# Reshaping a nanobody against a four-helix bundle

The target, a four-helix bundle protein from Roseisolibacter sp. H3M3-2: MREPLRSHEPAASYHELRAWQQAIRLTETLGPLTAALHRSERRALGDQLMRAATSVHANTAEGSGRAGRRDMLRFLTIAWSSLLEVESHLVEAASIPRCPRALVSDARAEARRAGILLAALRRSLST

The starting nanobody (VHH): DVQLQASGGGSVQAGGSLRLSCVASQNVDDFYLSGWYRQVPGSQRERVALISKYGTLYAGSVEGRFTISRDNAKNSIYLQMNNLKPEDSAVYYCRALGRGSYWGQGTQVTVSS

Predicted starting complex, target first:
């Protein structure tokens, strides 16, 4: 029995994209970190992190629903820019003394994995 | 301070079905990510299924058998579990990620051979 589609038939394939799956895992991993940032009076940074991470998987999904390689690449480039934004916020989070280093390290690892997969996907479409 | 209330657990024979429900104290569309996790005593809590506005992700062990869904009108997140196996026996927890990370109370699922 196949996974139900979201009523947008071409987009079903993105659920199997490793880049999209890893972007979801990045968002999942940020939960404890954003909670720690909120407790450290850094709510704005936590909110920015979560919004940027969500944008990574949202734009990866959007790109996979496009008919042409060029249009797909456009959304994947937005996803890439969002991932760079996540990385920048993680650098800032790493500078906060009360922010647990393990939580930042875990998030950076997931972001790095997402970057590798997203870069590979973009390269495959660029020929 | 989001409250999550999980329910729907119970005992069932292998091959059976159960539907878990998680009612949130706020609109479930406001969460960046929601999901179900499970834990067997002595083990770490493991991911079962995740859902966002943009799609779903399942653990390999449940793919094809379990379906996660959301119902915004009822502020609820569901896990439909079909073709249950004894190894699915665990305490199941729902989770939501919004402005914080919120966990529901566990609901026990017991699958007998």
């Amino acid at each position: 029995m196949r996974e139900p589609l979201r009523s947008h038939e071409p987009a079903a394939s993105y659920h199997e994209l490793r880049a999209w799956q890893q972007a979801i895992r990045l968002t999942e991993t940020l939960g404890p970190l954003t909670a720690a940032l909120h407790r450290s009076e850094r709510r704005a940074l936590g909110d920015q992190l979560m919004r940027a991470a969500t944008s990574v998987h949202a734009n990866t999904a959007e790109g996979s629903g496009r008919a042409g390689r060029r249009d797909m690449l456009r959304f994947l480039t937005i996803a890439w820019s969002s991932l760079l934004e996540v990385e920048s916020h993680l650098v800032e989070a790493a500078s906060i003394p009360r922010c647990p280093r393990a939580l930042v390290s875990d998030a950076r690892a997931e972001a790095r994995r997402a970057g590798i997969l997203l870069a590979a996907l973009r390269r495959s479409l660029s020929t | 301070d989001v409250q999550l209330q999980a329910s729907g657990g119970g005992s069932v024979q292998a091959g059976g079905s159960l539907r878990l429900s998680c009612v949130a104290s706020q609109n479930v569309d406001d969460f960046y990510l929601s999901g179900w996790y499970r834990q067997v005593p002595g083990s770490q809590r493991e991911r079962v299924a995740l859902i966002s506005k943009y799609g779903t992700l399942y653990a390999g062990s449940v793919e094809g058998r379990f379906t996660i869904s959301r119902d915004n009108a009822k502020n609820s997140i569901y896990l439909q579990m079909n073709n249950l196996k004894p190894e699915d026996s665990a305490v199941y927890y729902c989770r939501a990620l919004g402005r914080g990370s919120y966990w529901g109370q566990g609901t026990q699922v017991t699958v007998s051979s």

The site is a largely helical surface, running from the target's W20, Q21 and I24 through E28 and G31 to M50, T54, H57 and A58. The nanobody covers it with all three CDRs, while its framework residues Y37 and R47 make a hydrogen bond and a salt bridge, respectively, to the target's E28. Numbering is sequential along each chain and follows no antibody scheme.

Every structure and binding outcome here is computed rather than measured. Each mutant is built on the running best and compared with it.

## S52→T

The binder's S52, in CDR2, grazes the target's I24 and H57. With S52→T, the binder is predicted to grip worse. Threonine packs against H57, but the pose shifts: the binder's L33 leaves the target's I24, and its L97 trades the target's E28 for M50. In these surroundings, the extra methyl seems to fit only at its neighbors' expense.

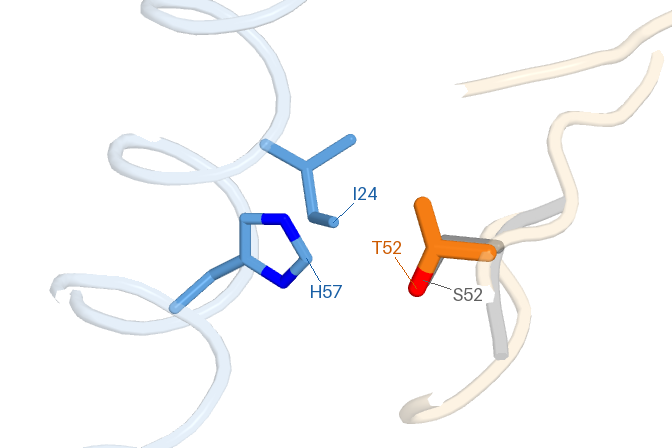
S52→T beside the target's I24 and H57, with the old side chain gray, the new one orange and target residues blue. Only one of the repeated predictions is pictured each time, with dashes for its possible hydrogen bonds; a bond that most other predictions lack is treated as absent in the text.

## L57→M

The binder's L57, also in CDR2, rests on the target's Q21 and I24. L57→M is likely a major setback, and no reliable pose emerges. Methionine is hydrophobic too, so the patch may need leucine's branched, less flexible shape.

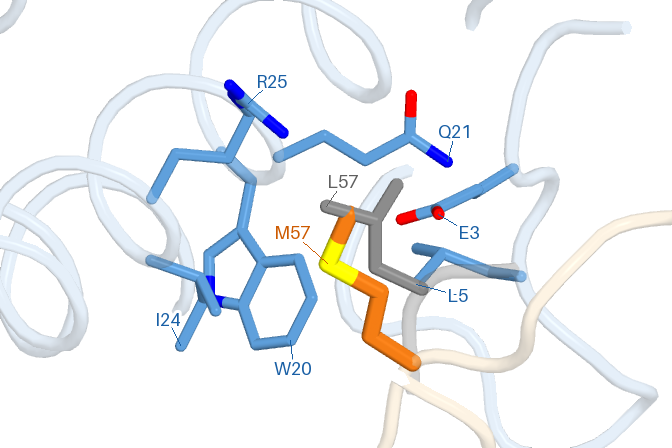
L57→M near the target's W20, Q21, I24 and R25.

## R95→A

R95, in the binder's CDR3, only brushes the target's E28 and P32. R95→A appears severely detrimental to predicted binding, leaving the binder's placement uncertain. Such light contacts hardly explain the loss. The arginine may supply useful positive charge near E28, or support its own loop.

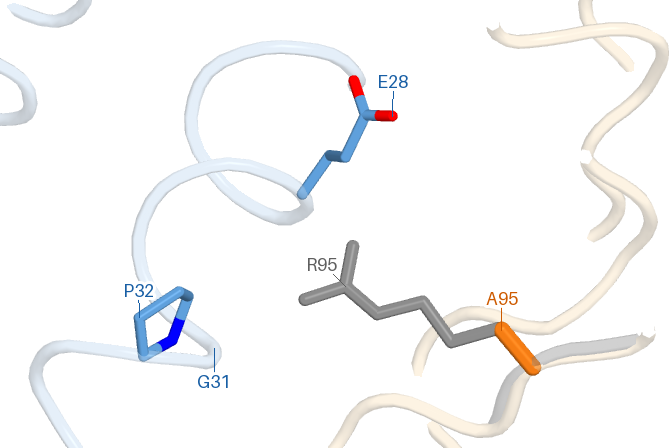
R95→A overlaid on the earlier pose, with the target's E28, G31 and P32.

## S101→V

The binder's S101, in CDR3, just reaches the target's G31. The predicted effect of S101→V is unfavorable. Valine does pack on G31, where the lack of a side chain leaves the helix surface open, so the contacts do not account for the decline.

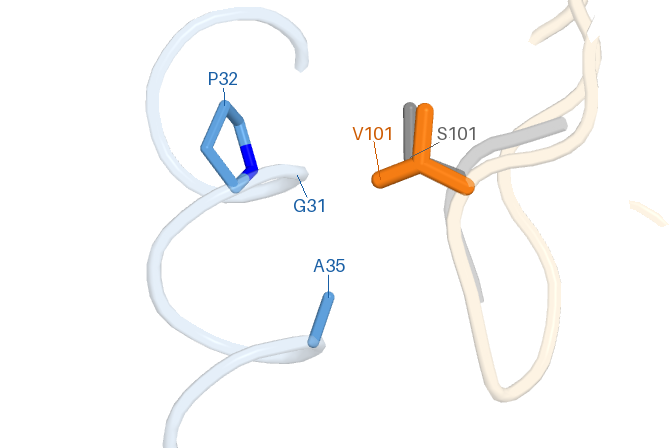
S101→V with the target's G31, P32 and A35.

## Y54→W and T56→M

In the binder's CDR2, Y54 lies against the target's H57 and A58 and makes a backbone hydrogen bond with its Y14. The binder's T56 skims the target's E3, H15 and W20. Carrying Y54→W and T56→M, the binder is probably no different from the running best, which stays in place.

Tryptophan spreads over the target's T54, H57, A58 and A61 without the bond to Y14, and methionine only grazes W20. Wider coverage may offset the lost bond, but the two mutations cannot be separated.

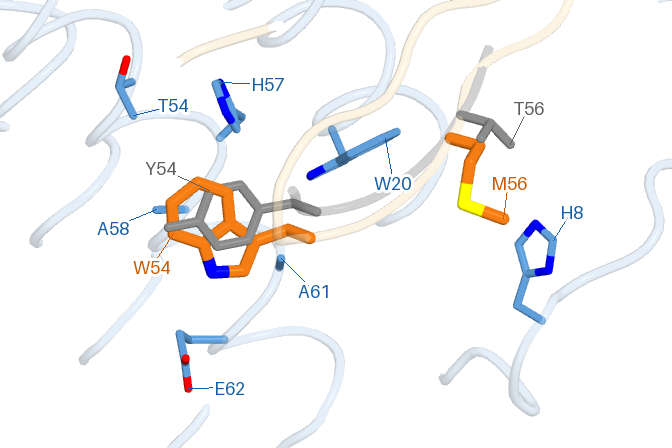
Y54→W and T56→M near the target's W20, T54, H57, A58 and A61.

## T56→L and S101→D

These mutations replace the binder's T56, loosely near the target's E3, H15 and W20, and its S101, at the edge of the target's G31. With T56→L and S101→D together, affinity will probably increase, and the pair becomes the running best.

Leucine makes only glancing contact with W20, aspartate packs on G31, and the binder's L97 picks up the target's M50. Valine also reached G31 and fared worse, so that contact alone is an unlikely explanation. Neither mutation can take sole credit.

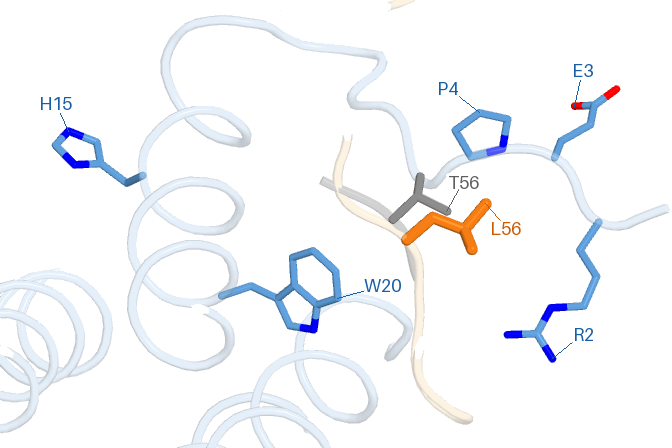
T56→L with the target's R2, E3, P4, H15 and W20.

## Y54→S

In the new running best, the binder's Y54 leans on the target's T54, H57 and A58. With Y54→S, the modelled grip improves, and the mutation is carried forward.

Serine hydrogen-bonds to the target's W20 and H57 while still packing on H57 and A58, and the binder's K53 now meets the target's T54. The binder gives up its S52 hydrogen bond to H57 and its L33 contact with I24. I read this as a small residue letting the loop settle where its hydroxyl can reach the ring nitrogens of tryptophan and histidine.

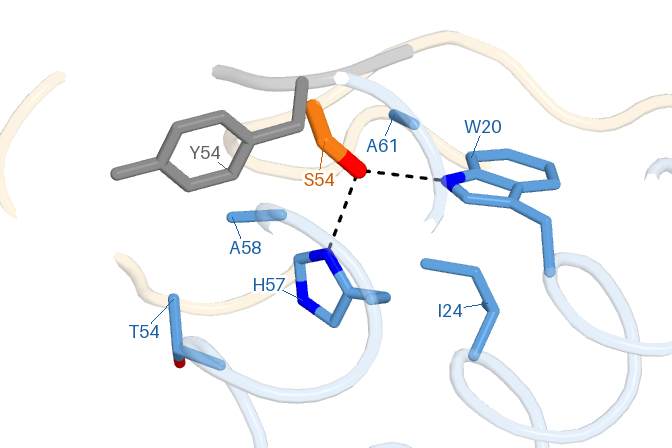
Y54→S among the target's W20, T54, H57 and A58.

## L56→Y

The binder's L56 has only a light touch on the target's W20. L56→Y is likely a wash, so leucine stays. Tyrosine packs on the target's H15, while the binder's L97 loses the target's T27. The changes may cancel, or this peripheral position may matter little.

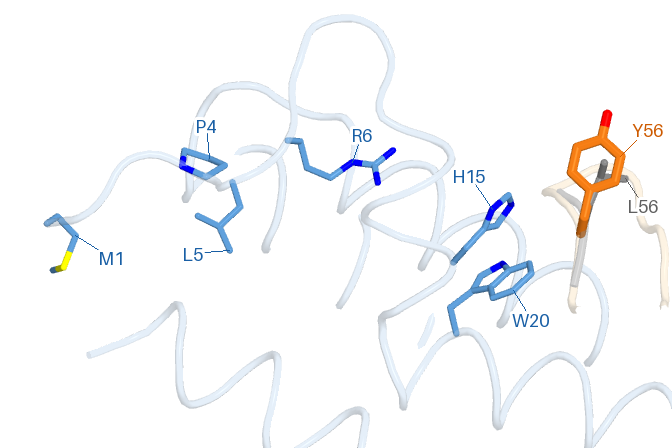
L56→Y near the target's H15, W20 and N-terminal residues.

## Y58→D and R99→K

The binder's Y58, in CDR2, has no consistent target contact. Its R99, in CDR3, packs against the target's R43 despite their like charges. Together, Y58→D and R99→K appear very damaging to predicted binding, and no convincing pose is found. Lysine preserves the charge, whereas aspartate replaces an aromatic ring with a short acid. That makes position 58 my suspect, though this pair cannot settle it.

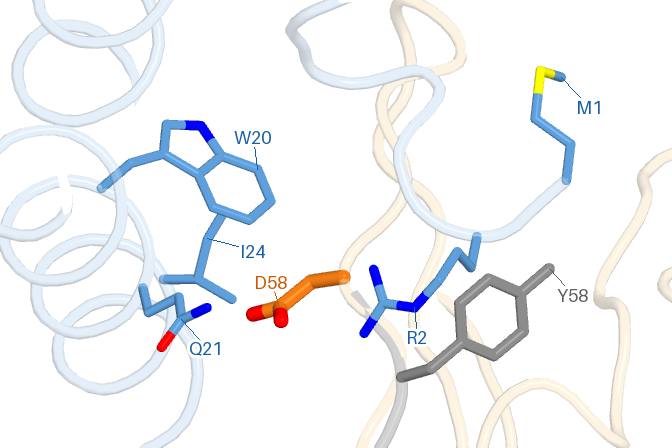
Y58→D overlaid on the earlier pose, with the target's W20, Q21 and I24.

## L50→D

The binder's L50, in CDR2, packs against the target's E28. The computed effect of L50→D is strongly unfavorable, with no dependable pose. The mutation would remove hydrophobic packing and put one carboxylate beside another, probably disturbing the framework's hold on E28.

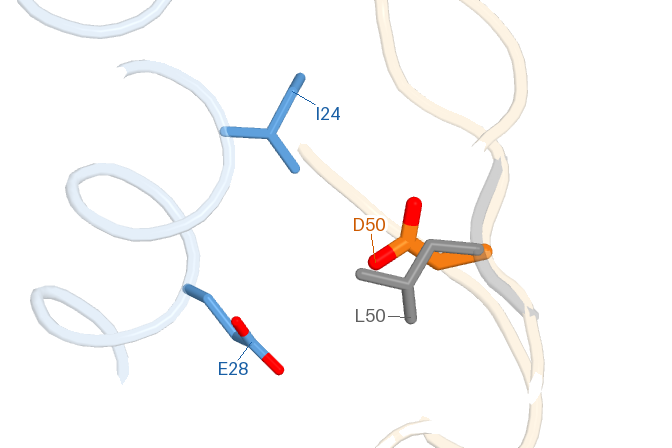
L50→D overlaid on the earlier pose, with the target's I24 and E28.

## S54→R and D101→S

The binder's S54 hydrogen-bonds to the target's W20 and H57, and its D101 sits on the target's G31. Carrying S54→R and D101→S, the binder is probably far weaker than the running best. Its position on the target becomes uncertain. Arginine may be too long to reproduce serine's close bonds, although losing the aspartate could also contribute.

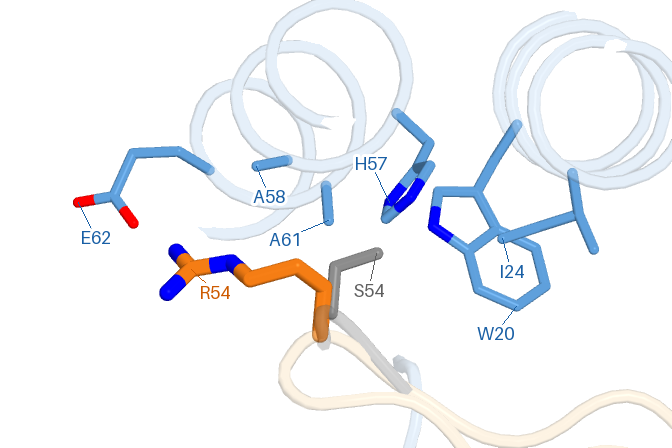
S54→R overlaid on the earlier pose, with the target's W20, H57, A58 and A61.

## G98→I

G98, in the binder's CDR3, passes close to the target's T34. After G98→I, affinity will probably stay put, and glycine is retained. Isoleucine finds no lasting partner on the target, which suggests that the loop tolerates bulk here but has no use for it.

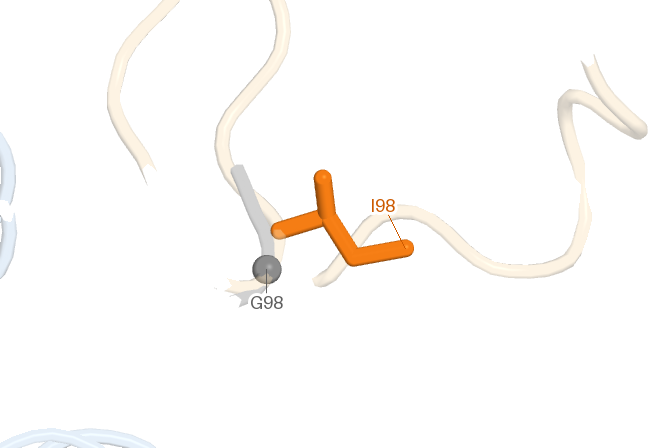
G98→I, with no target residue near enough to be drawn.

## Y58→R

This mutation changes only the binder's Y58, which lacks a regular contact with the target. With Y58→R, the predicted grip is much worse.

Arginine packs on the target's W20 and I24, and the pose shifts. The binder's R99 gains a backbone hydrogen bond with the target's H38, but its S54 loses the bonds to W20 and H57, and its K53 leaves the target's T54. Both charged replacements at 58 accompany large predicted losses, so tyrosine may help organize CDR2.

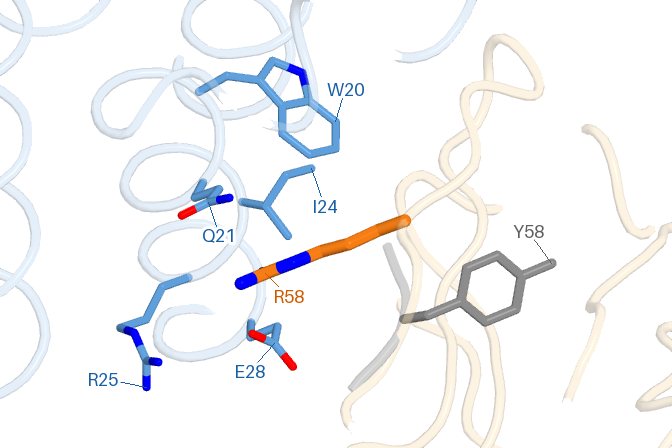
Y58→R with the old binder overlaid on the new pose, near the target's W20, Q21 and I24.

## S54→Y and D101→S

Restoring these starting residues replaces the binder's S54, bonded to the target's W20 and H57, and its D101, resting on the target's G31. The combination is likely a large setback.

Tyrosine still packs on H57 and A58, and serine on G31, but the pose moves and the hydrogen bonds from position 54 disappear. The binder's Y32 and L33 gain packing, while its K53 loses the target's T54, its L57 loses W20, and its R95 loses a hydrogen bond to the backbone of E28. The ring probably displaces the loop, though the two reversions may share the blame.

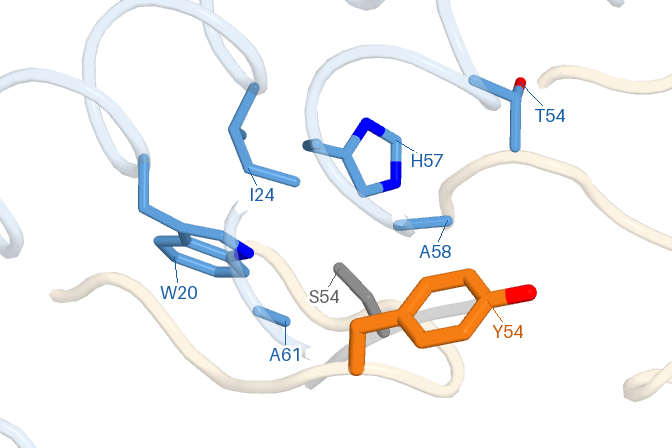
S54→Y with the target's W20, T54, H57 and A58.

## S52→T with serine at 54

The binder's S52 now lightly touches the target's W20, I24 and H57. On this background, S52→T appears beneficial to predicted binding and joins the running best.

Threonine packs on I24, a natural hydrophobic partner for its methyl group. In the starting design, the same mutation packed on H57 and shifted the pose. Shrinking the binder's residue 54 plausibly made room, although positions 56 and 101 have changed too.

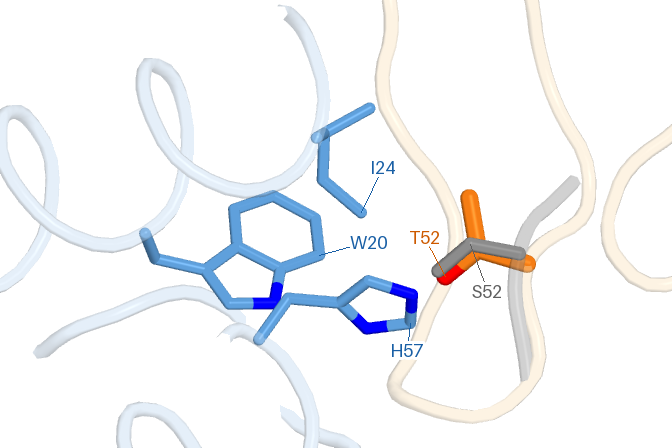
S52→T with the target's W20, I24 and H57.

## R99→D

The binder's R99 lies against the target's R43 and here also forms a salt bridge with the target's D47. The predicted effect of R99→D is neutral, so arginine remains. Aspartate gives up those contacts and makes a backbone hydrogen bond with the target's H38. With both charges nearby on the target, attraction and repulsion may roughly balance.

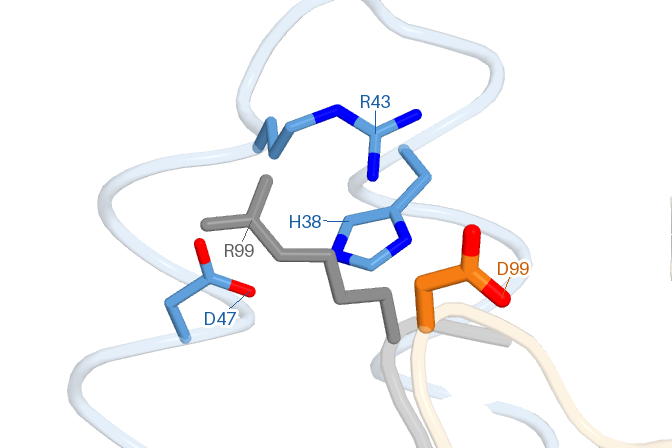
R99→D with the target's H38, R43 and D47.

## S54→Y

The binder's S54, hydrogen-bonded to the target's W20 and H57, now changes alone. Carrying S54→Y, the binder is probably much weaker than the running best.

Tyrosine lies on the target's A58 and A61 in a shifted pose, without serine's bonds. The binder's Y32 replaces its K53 on the target's T54, and its R99 gains a backbone bond with the target's H38. Since D101 is still present, the predicted loss traces to position 54.

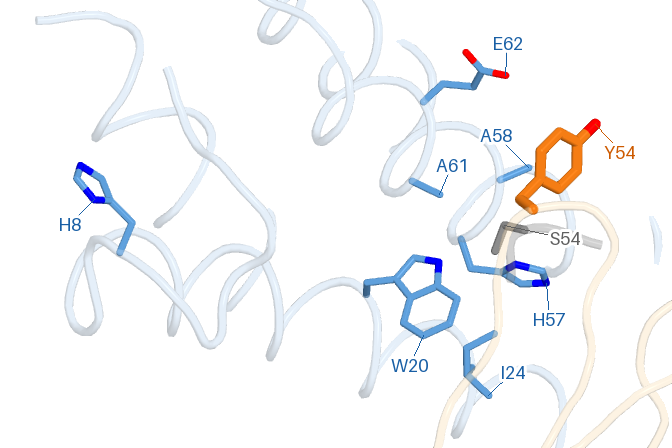
S54→Y near the target's W20, H57, A58 and A61.

## G55→S

G55, in the binder's CDR2, skims the target's W20. With G55→S, affinity will probably decrease. Serine packs on W20, and the binder's R99 gains a backbone bond with the target's H38, so lost contacts are not the explanation. The loop may favor a backbone conformation that glycine adopts more easily.

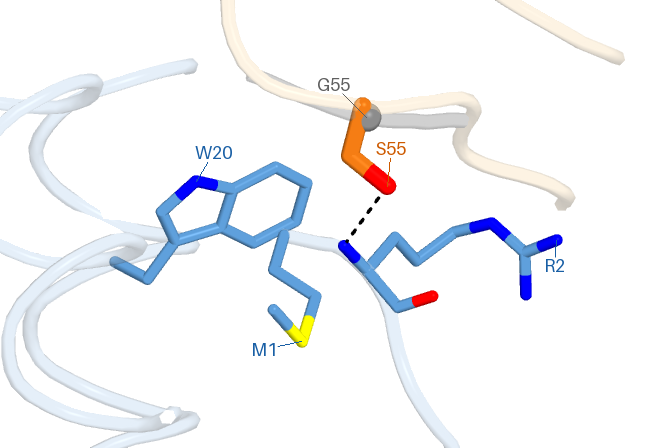
G55→S with the target's M1, R2 and W20.

## What this target wants

The best design overall carries S52→T, Y54→S, T56→L and S101→D. It has a confidently modelled interface and is predicted to bind far better than the starting nanobody.

Its sequence: DVQLQASGGGSVQAGGSLRLSCVASQNVDDFYLSGWYRQVPGSQRERVALITKSGLLYAGSVEGRFTISRDNAKNSIYLQMNNLKPEDSAVYYCRALGRGDYWGQGTQVTVSS

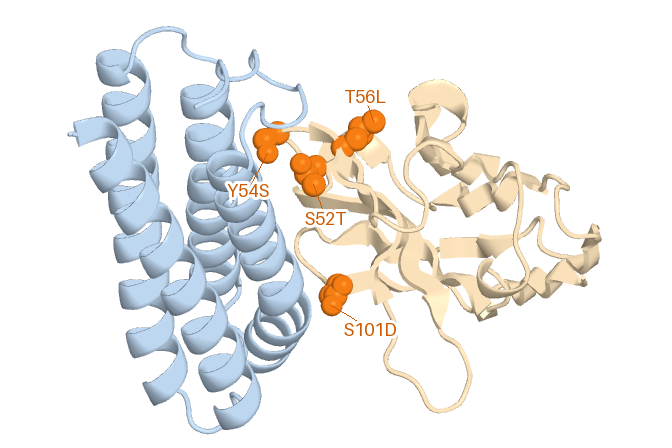
The final complex, with the target pale blue, the binder pale orange and the side chains that differ from the start as orange spheres.

The predictions favor a compact CDR2. The binder's position 54 does best with a small hydroxyl side chain that bonds to the target's W20 and H57. With that serine present, threonine at 52 suits the target's I24. Branched, hydrophobic L57 covers the target's W20, Q21 and I24, and the binder's G55 and Y58 are best left alone.

Around the target's E28, the models favor keeping the binder's L50 for packing and R95 for a hydrogen bond to the target backbone. The binder's Y37 and R47 also hold E28, while its Y32 packs on the target's M50 and R51 and its L97 on T27, G31 and M50, though none of these four was varied. The binder's L56 and D101 are supported as a pair, and positions 56, 98 and 99 tolerate some change.

The predictions argue against bulk at the binder's 54, an acid at 50, methionine at 57, charge at 58, alanine at 95 and valine at 101. They give extra packing little reward when it displaces the hydrogen bonds to the target's W20 and H57.